# Swaps in a nanobody against a DUF4258 protein

The target is a DUF4258 domain-containing protein from Chryseobacterium.

Target sequence: MFYLIFAKRFNSYEWKKYPQKRKYYLRSILKGGLIIGKQAEEVEQMLGRNESCSQMKNRWTYALNTDIKTHKKYFLAVYFENDTVIMVRKEFKTIL

Starting nanobody (numbered sequentially, not by an antibody scheme): EVQLVESGGGLVQPGGSLTLSCAASGFTVSSNRMAWYRQAPGKKRELVAGILKDGSTFYMDSVKGRFTISRDNAKNSVYLQMNSLRAEDTAVYYCATLKIVRLSPDEVWLIPILWGQGTLVTVSS

A model of the two together, with the target as the first chain:
Amino acid sequence: MFYLIFAKRFNSYEWKKYPQKRKYYLRSILKGGLIIGKQAEEVEQMLGRNESCSQMKNRWTYALNTDIKTHKKYFLAVYFENDTVIMVRKEFKTIL
Amino acid sequence: EVQLVESGGGLVQPGGSLTLSCAASGFTVSSNRMAWYRQAPGKKRELVAGILKDGSTFYMDSVKGRFTISRDNAKNSVYLQMNSLRAEDTAVYYCATLKIVRLSPDEVWLIPILWGQGTLVTVSS
């Protein structure tokens, strides 16, 4: 039951303004299915603009944490089909 | 037994309208995420429109403003109103249920899991 005490209700302002706090919302997003099935416009209102430098129009990313010990930069990846979220995944990129 | 049965397909001229119906049995449509897919000859099946449990809807870009998904909980049915039909809308239309599937703690998908047999829509002069 300890994890229920740490589950946070999603707060769009906090998500957008404080990237270092985004990890506390991953349970709602991944396990809770908070954004699965939503339209791109609603996702932008909730999470903010896509932070990826990539021109992949059907994949948006949002920075999470960097783990210096493993050299991994974590991000939330949101995948769309026809402007609808069909998959959400925590991903990483190895930094050299 | 859990089933989805589509009906209402047919031949229609460009600019015309059709209403597709999807009758569900063995479960309630309001407790599920429902969607319409279509498959044109030689193409892969594609998502057209969906309706979530809370009633919110979504559409592929090419049908926005022309197609409307709706549900009638009393009739346990989902509908696709198709207006301003074009030749490229010609396809077999399938009703489906969508499920949130967690492949890992870090990966979640929305996938179709139950399909009807489909209803053919032909848009031709």

All structures and binding effects here are model predictions, and experiments might show something different.

## 1. L52N

What does L52N, a swap from leucine to a polar amide in CDR2, do to the starting nanobody?

It is predicted to be helpful, and this mutant becomes the parent sequence. Both side chains only graze target G37, while binder V108 loses its packing against target V88, so the contacts do not explain the gain.

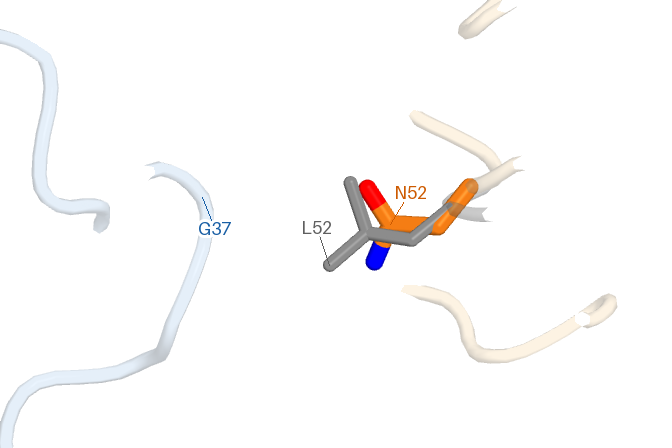
L52N beside target G37, with the old side chain in gray, the new one in orange and the target in blue. Throughout, dashed lines are the polar contacts of just the one model drawn; the discussion ignores those that don't recur across predictions.

## 2. F58T+Y59L+W109R

How does F58T+Y59L+W109R fare, replacing two aromatic residues in CDR2 and one in CDR3?

It brings a large predicted gain, and all three swaps are carried forward. T58 keeps phenylalanine's contacts with target Q39 and T84, adds packing against target K38, and hydrogen-bonds to T84. L59 retains a backbone hydrogen bond to target Q39. R109 rests on target M87 as tryptophan did, though its charge sits near that of target R89.

Elsewhere, binder E46 and N52 gain hydrogen bonds to target N82 and the G37 backbone, respectively, while binder V108 leaves target I36. Threonine's small polar side chain plausibly suits its polar neighbors, but no swap can be credited alone.

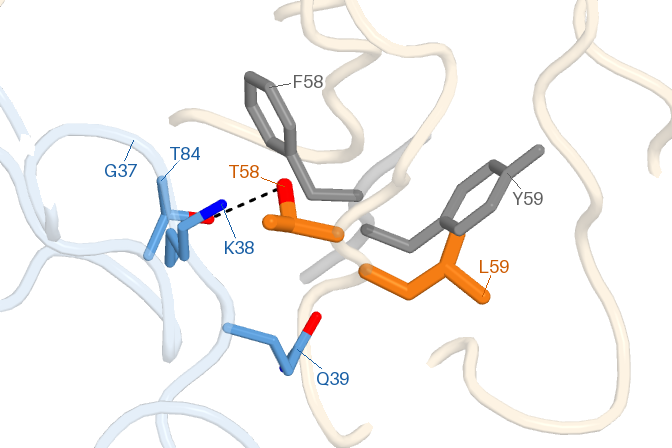
F58T and Y59L with target G37, K38, Q39 and T84.

## 3. P105D

Does P105D, trading a rigid CDR3 proline for an acid, make a difference?

It is predicted to be harmless but brings no gain, so the parent sequence keeps proline. Either residue merely brushes target L30, which suggests that this side chain contributes little to the interface.

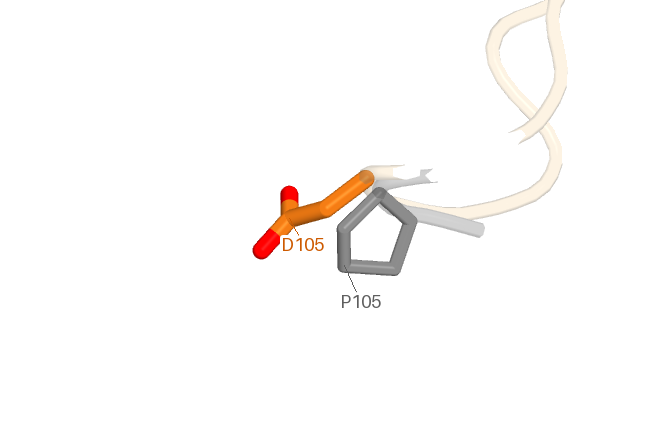
P105D, with no target residue close enough to be drawn.

## 4. R33Q+N52L+R102L

What follows from R33Q+N52L+R102L, with one swap in each CDR?

This mutant outperforms the parent sequence in silico and replaces it. R33 only skimmed target I36 and G37, and Q33 makes no lasting contact. The restored L52 exchanges a hydrogen bond to the target G37 backbone for packing against G37 and K38. L102 still leans on target K31 but lacks arginine's hydrogen bond to its backbone. Binder V108 regains target I36.

Added packing may outweigh the lost hydrogen bonds. Since asparagine beat leucine at 52 in the first mutant, however, the gain could come from the other swaps.

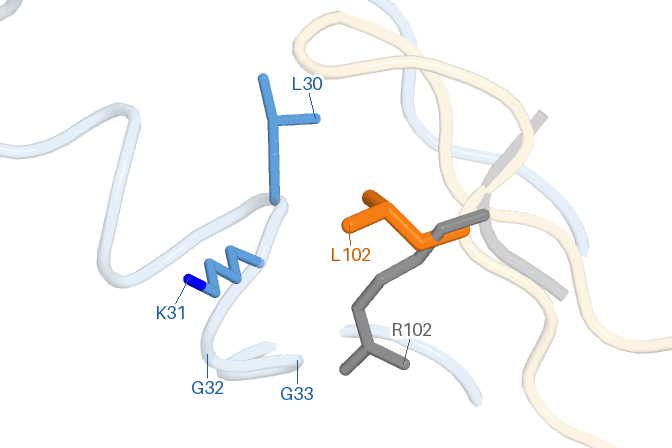
R102L with target L30, K31, G32 and G33.

## 5. L59Y

What happens when L59Y returns tyrosine to CDR2?

The predicted effect is neutral, and L59 stays. Both residues hydrogen-bond to target Q39 through their backbone, which probably explains why either side chain serves.

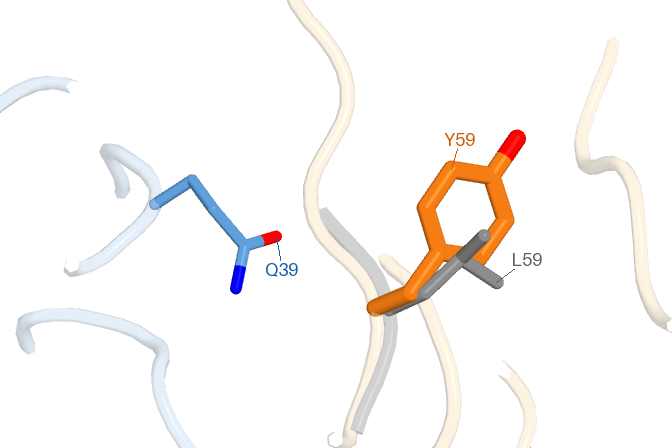
L59Y beside target Q39.

## 6. S56R+T58K+D106L

S56R+T58K+D106L adds two positive charges to CDR2 and removes an acid from CDR3; what is the result?

The result is a large predicted loss, and the swaps are dropped. No reliable binding pose emerges. In the parent sequence, S56 lies at the edge of target K38, T58 nestles among target K38, Q39 and T84, and D106 packs and pairs backbones with target K90. Long cations near K38 may be repelled, though the swaps cannot be separated.

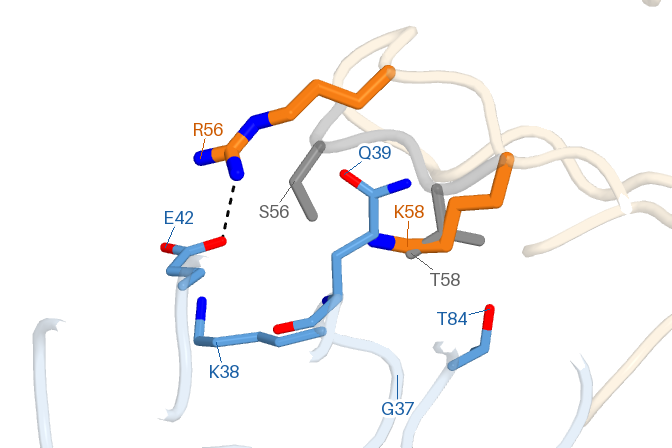
T58K and S56R with target G37, K38, Q39, E42 and T84.

## 7. D54E+S56M+E107W

How does D54E+S56M+E107W, enlarging side chains in CDR2 and CDR3, compare?

It is far inferior by the score and is set aside. The mutant cannot be placed on the target with confidence. In the parent sequence, D54 forms a salt bridge with target K38, near binder S56, while E107 lies against target M87 and forms another with target R89. Tryptophan cannot supply that charge pair, and the longer residues at 54 and 56 might disturb the one with K38.

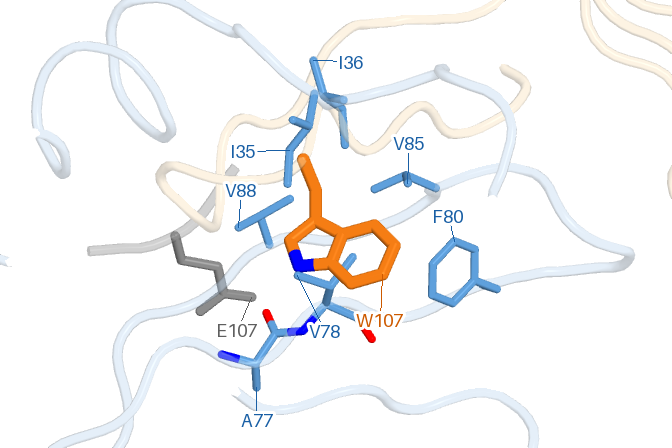
E107W laid onto the earlier design's pose, with target residues including I35, I36, V85 and V88.

## 8. L110K

What is the effect of L110K, a single swap in CDR3?

It is expected to hurt badly, so leucine remains. L110 sits against target I36 and I86 and shares a backbone hydrogen bond with I86, whereas the lysine mutant has no dependable pose. The likely cause is the cost of burying a charge against two hydrophobic side chains.

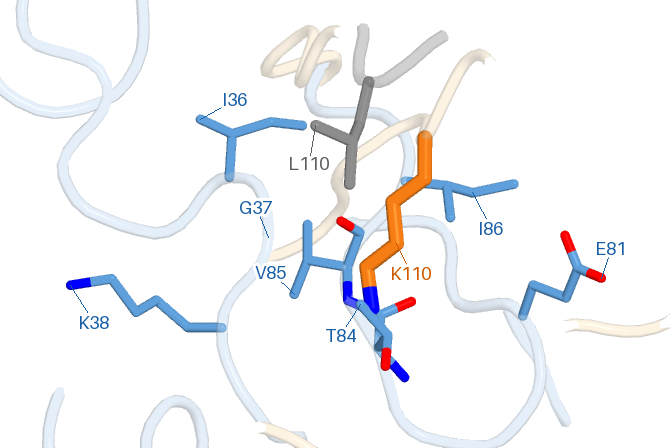
L110K laid onto the earlier design's pose, with target residues including I36, T84, V85 and I86.

## 9. S56E+T58H+R109Y

Where does S56E+T58H+R109Y rank, with an acid and a ring in CDR2 and another ring in CDR3?

It greatly underperforms in silico and is not kept. With no trustworthy pose, only the old contacts offer clues. An acid at 56 might seem suited to nearby target K38, and tyrosine at 109 removes a like charge beside target R89. Histidine may fit poorly where T58 bonds to target T84, but that is only one possible cause.

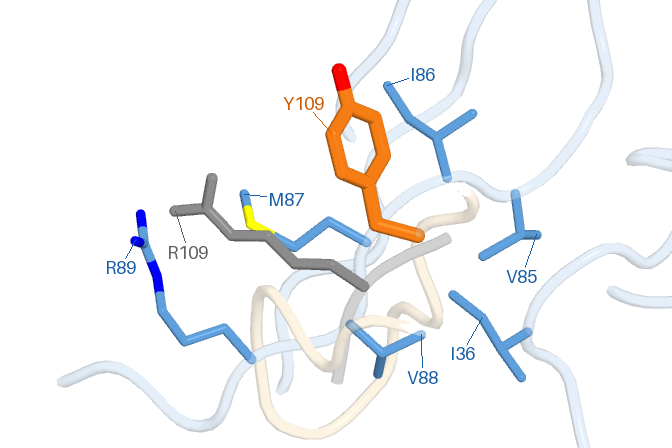
R109Y laid onto the earlier design's pose, with target residues including I86, M87 and R89.

## 10. T58Y+E107D+R109W

What comes of T58Y+E107D+R109W, which adds aromatics to CDR2 and CDR3 and shortens an acid?

It is predicted to be very harmful, and the parent sequence stands. The mutant's placement is uncertain. Tyrosine may crowd the space that T58 occupies beside target T84, and aspartate may fall short of the salt bridge that E107 makes with target R89. Tryptophan at 109 lay against target M87 in the starting nanobody, so it can fit in at least that setting.

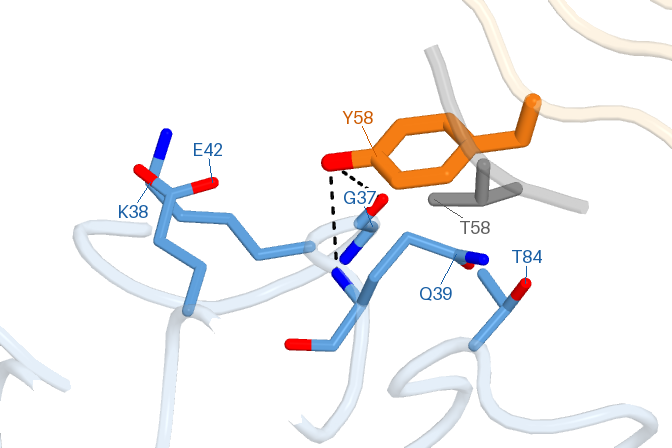
T58Y with target G37, K38, Q39, E42 and T84.

## 11. V108W

How does the nanobody respond to V108W, a much larger hydrophobic residue in CDR3?

The predicted loss is large, and valine is retained. V108 fits among target L30, I36 and V88. Tryptophan keeps the backbone hydrogen bond with V88 but packs against target L30 and K31 instead. Binder L102 loses its own contact with K31, and binder D61 loses a backbone hydrogen bond to target D83. The ring appears too big for valine's niche and may displace its neighbor.

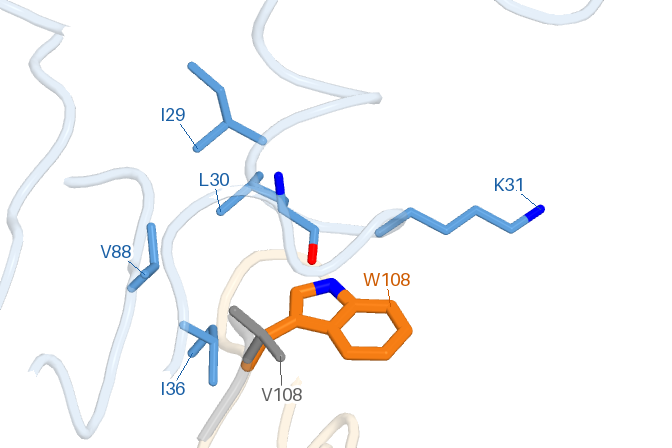
V108W with target I29, L30, K31, I36 and V88.

## 12. L52Q+R109L+L110W

What does L52Q+R109L+L110W do, altering CDR2 and two adjacent CDR3 positions?

By the score it is far inferior, and none of its swaps is adopted. No convincing complex is predicted. Tryptophan may be too bulky for the place L110 holds against target I36 and I86. The mutant also alters the side chains that meet target G37 and K38 (position 52) and target M87 (position 109), so the blame is uncertain.

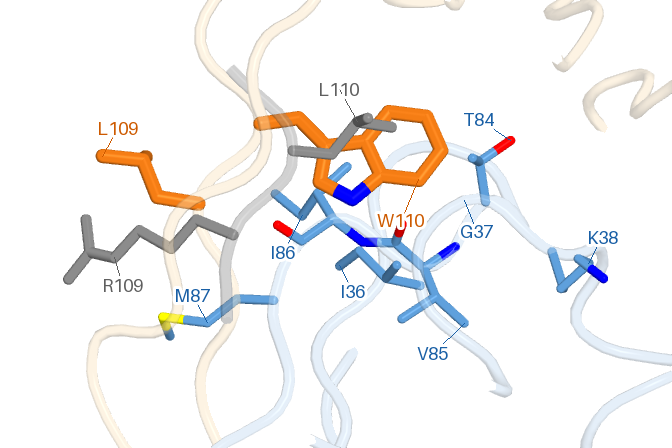
L110W and R109L laid onto the earlier design's pose, with target residues including I36, I86 and M87.

## 13. I100Q+P105R+R109Y

How does I100Q+P105R+R109Y, entirely within CDR3, turn out?

It is expected to hurt severely and is discarded. Its pose is unresolved. In the parent sequence, I100 covers target I36, P105 hardly reaches target L30, and R109 rests on target M87. A polar glutamine may suit I36 poorly, although R109Y appears in another heavy loss and could also contribute.

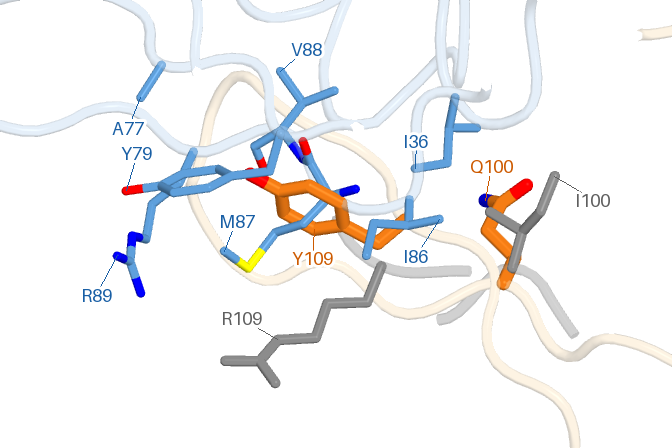
R109Y and I100Q laid onto the earlier design's pose, with target residues including I36, M87 and R89.

## 14. L52S+L59Y+R109K

What is the outcome of L52S+L59Y+R109K, pairing two CDR2 swaps with a different cation in CDR3?

The mutant underperforms in silico, leaving the parent sequence unchanged. S52 gives up leucine's packing against target G37 and K38 and only grazes K38. Y59 keeps the backbone bond to target Q39, and K109 stays on target M87 without the close like charge of target R89. Binder S56 gains a hydrogen bond to K38, but binder V108 loses target I36. Because L59Y alone is neutral, the other two swaps are likelier causes.

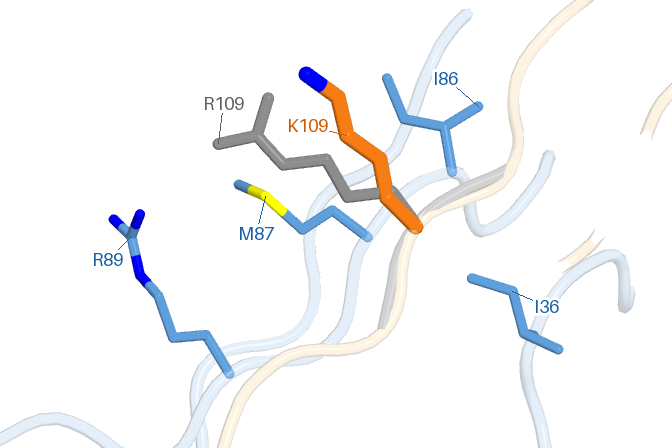
R109K with target I36, I86, M87 and R89.

## 15. L52D

What happens when L52D places a further acid in CDR2?

It is predicted to be strongly harmful, so L52 stays. Aspartate makes no stable contact where leucine met target G37 and K38. Binder D54 also loses its salt bridge with K38, and binder T58 stops packing against target K38 and T84. Since the similarly shaped but neutral asparagine helped earlier, the charge is the likely problem, perhaps unsettling the loop beside D54.

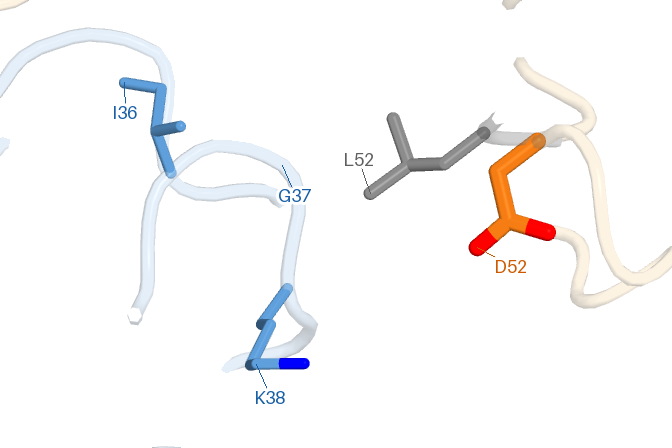
L52D with target I36, G37 and K38.

## 16. L52N+D54Y+P105M

How does L52N+D54Y+P105M fare, combining the first swap with others in CDR2 and CDR3?

It gives a large predicted loss and is not carried forward. Neither N52 nor Y54 holds on to the target, so leucine's packing and the salt bridge to target K38 both disappear. Binder T58 loses packing against target K38 and T84, and binder D61 loses its bond to target D83. M105, like proline, scarcely meets target L30. Removing the acid at 54 is a plausible cause, though it is not tested alone.

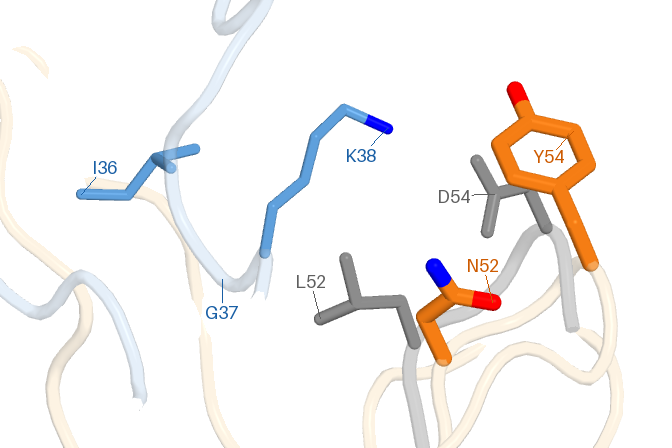
L52N and D54Y with target I36, G37 and K38.

## 17. L52S+I100L+L110V

What results from L52S+I100L+L110V, a serine in CDR2 plus two conservative CDR3 swaps?

It underperforms by a wide margin in silico, and the parent sequence is kept. L100 still touches target I36, and V110 preserves leucine's contacts with target I36 and I86, including the backbone bond. S52 has no persistent contact, and binder E46, D54 and D61 lose their polar links to target N82, K38 and D83, respectively. Small changes in shape may shift the whole interface, but no one swap is isolated.

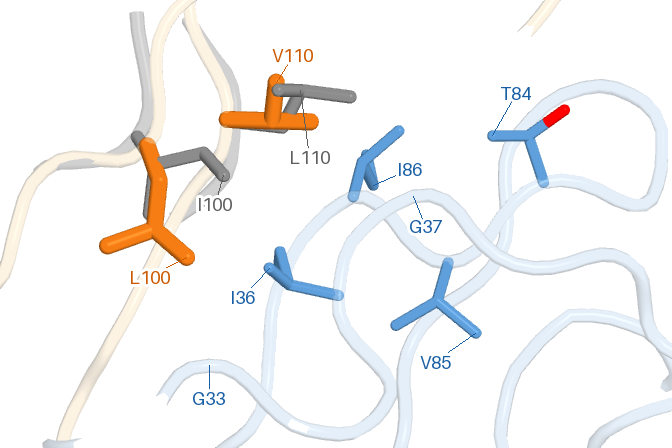
L110V and I100L with target residues including I36, G37 and I86.

## 18. T58S

Does T58S, removing one methyl group in CDR2, matter?

It is predicted to be harmless, with no advantage, so threonine stays. Serine loses the packing against target K38 but keeps contact with target Q39 and T84 and the hydrogen bond to T84. This suggests that a small hydroxyl-bearing side chain matters more than the methyl group.

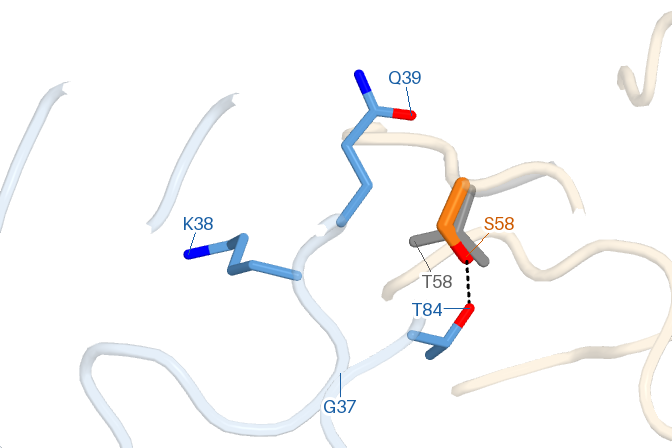
T58S with target G37, K38, Q39 and T84.

## The best design and what the target wants

The best design is mutant 4, which carries R33Q+F58T+Y59L+R102L+W109R relative to the start and far outperforms it in silico.

Final sequence: EVQLVESGGGLVQPGGSLTLSCAASGFTVSSNQMAWYRQAPGKKRELVAGILKDGSTTLMDSVKGRFTISRDNAKNSVYLQMNSLRAEDTAVYYCATLKIVLLSPDEVRLIPILWGQGTLVTVSS

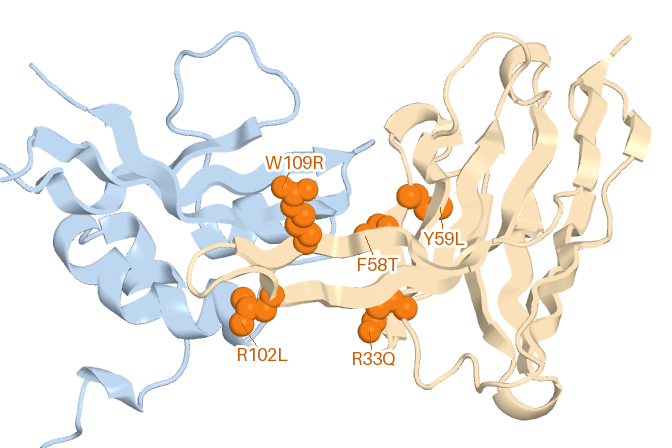
The final complex, with the target in pale blue, the binder in pale orange and side chains that differ from the start as orange spheres.

The predictions favor a CDR3 that pairs its backbone with the target's strand, through binder D106, V108 and L110 opposite target K90, V88 and I86. Aliphatic side chains at binder I100, V108 and L110 cover the hydrophobic patch around target I36. Tryptophan at 108 and lysine at 110 each cause a large predicted loss alone.

In CDR2, the predictions favor threonine or serine at 58, hydrogen-bonded to target T84. Every mutant that puts a larger residue there fares much worse, always alongside other swaps. Position 52 accepts leucine or, in some settings, asparagine, while aspartate is best avoided. Binder D54 and E107 appear worth keeping for their salt bridges to target K38 and R89, though neither is changed alone.

The single swaps at binder positions 59 and 105 are predicted to be harmless, consistent with a contact made through the backbone or hardly made at all. Elsewhere, the predictions favor keeping the close aliphatic fit and the existing charge pairs, and avoiding new bulk or charge at tightly packed positions.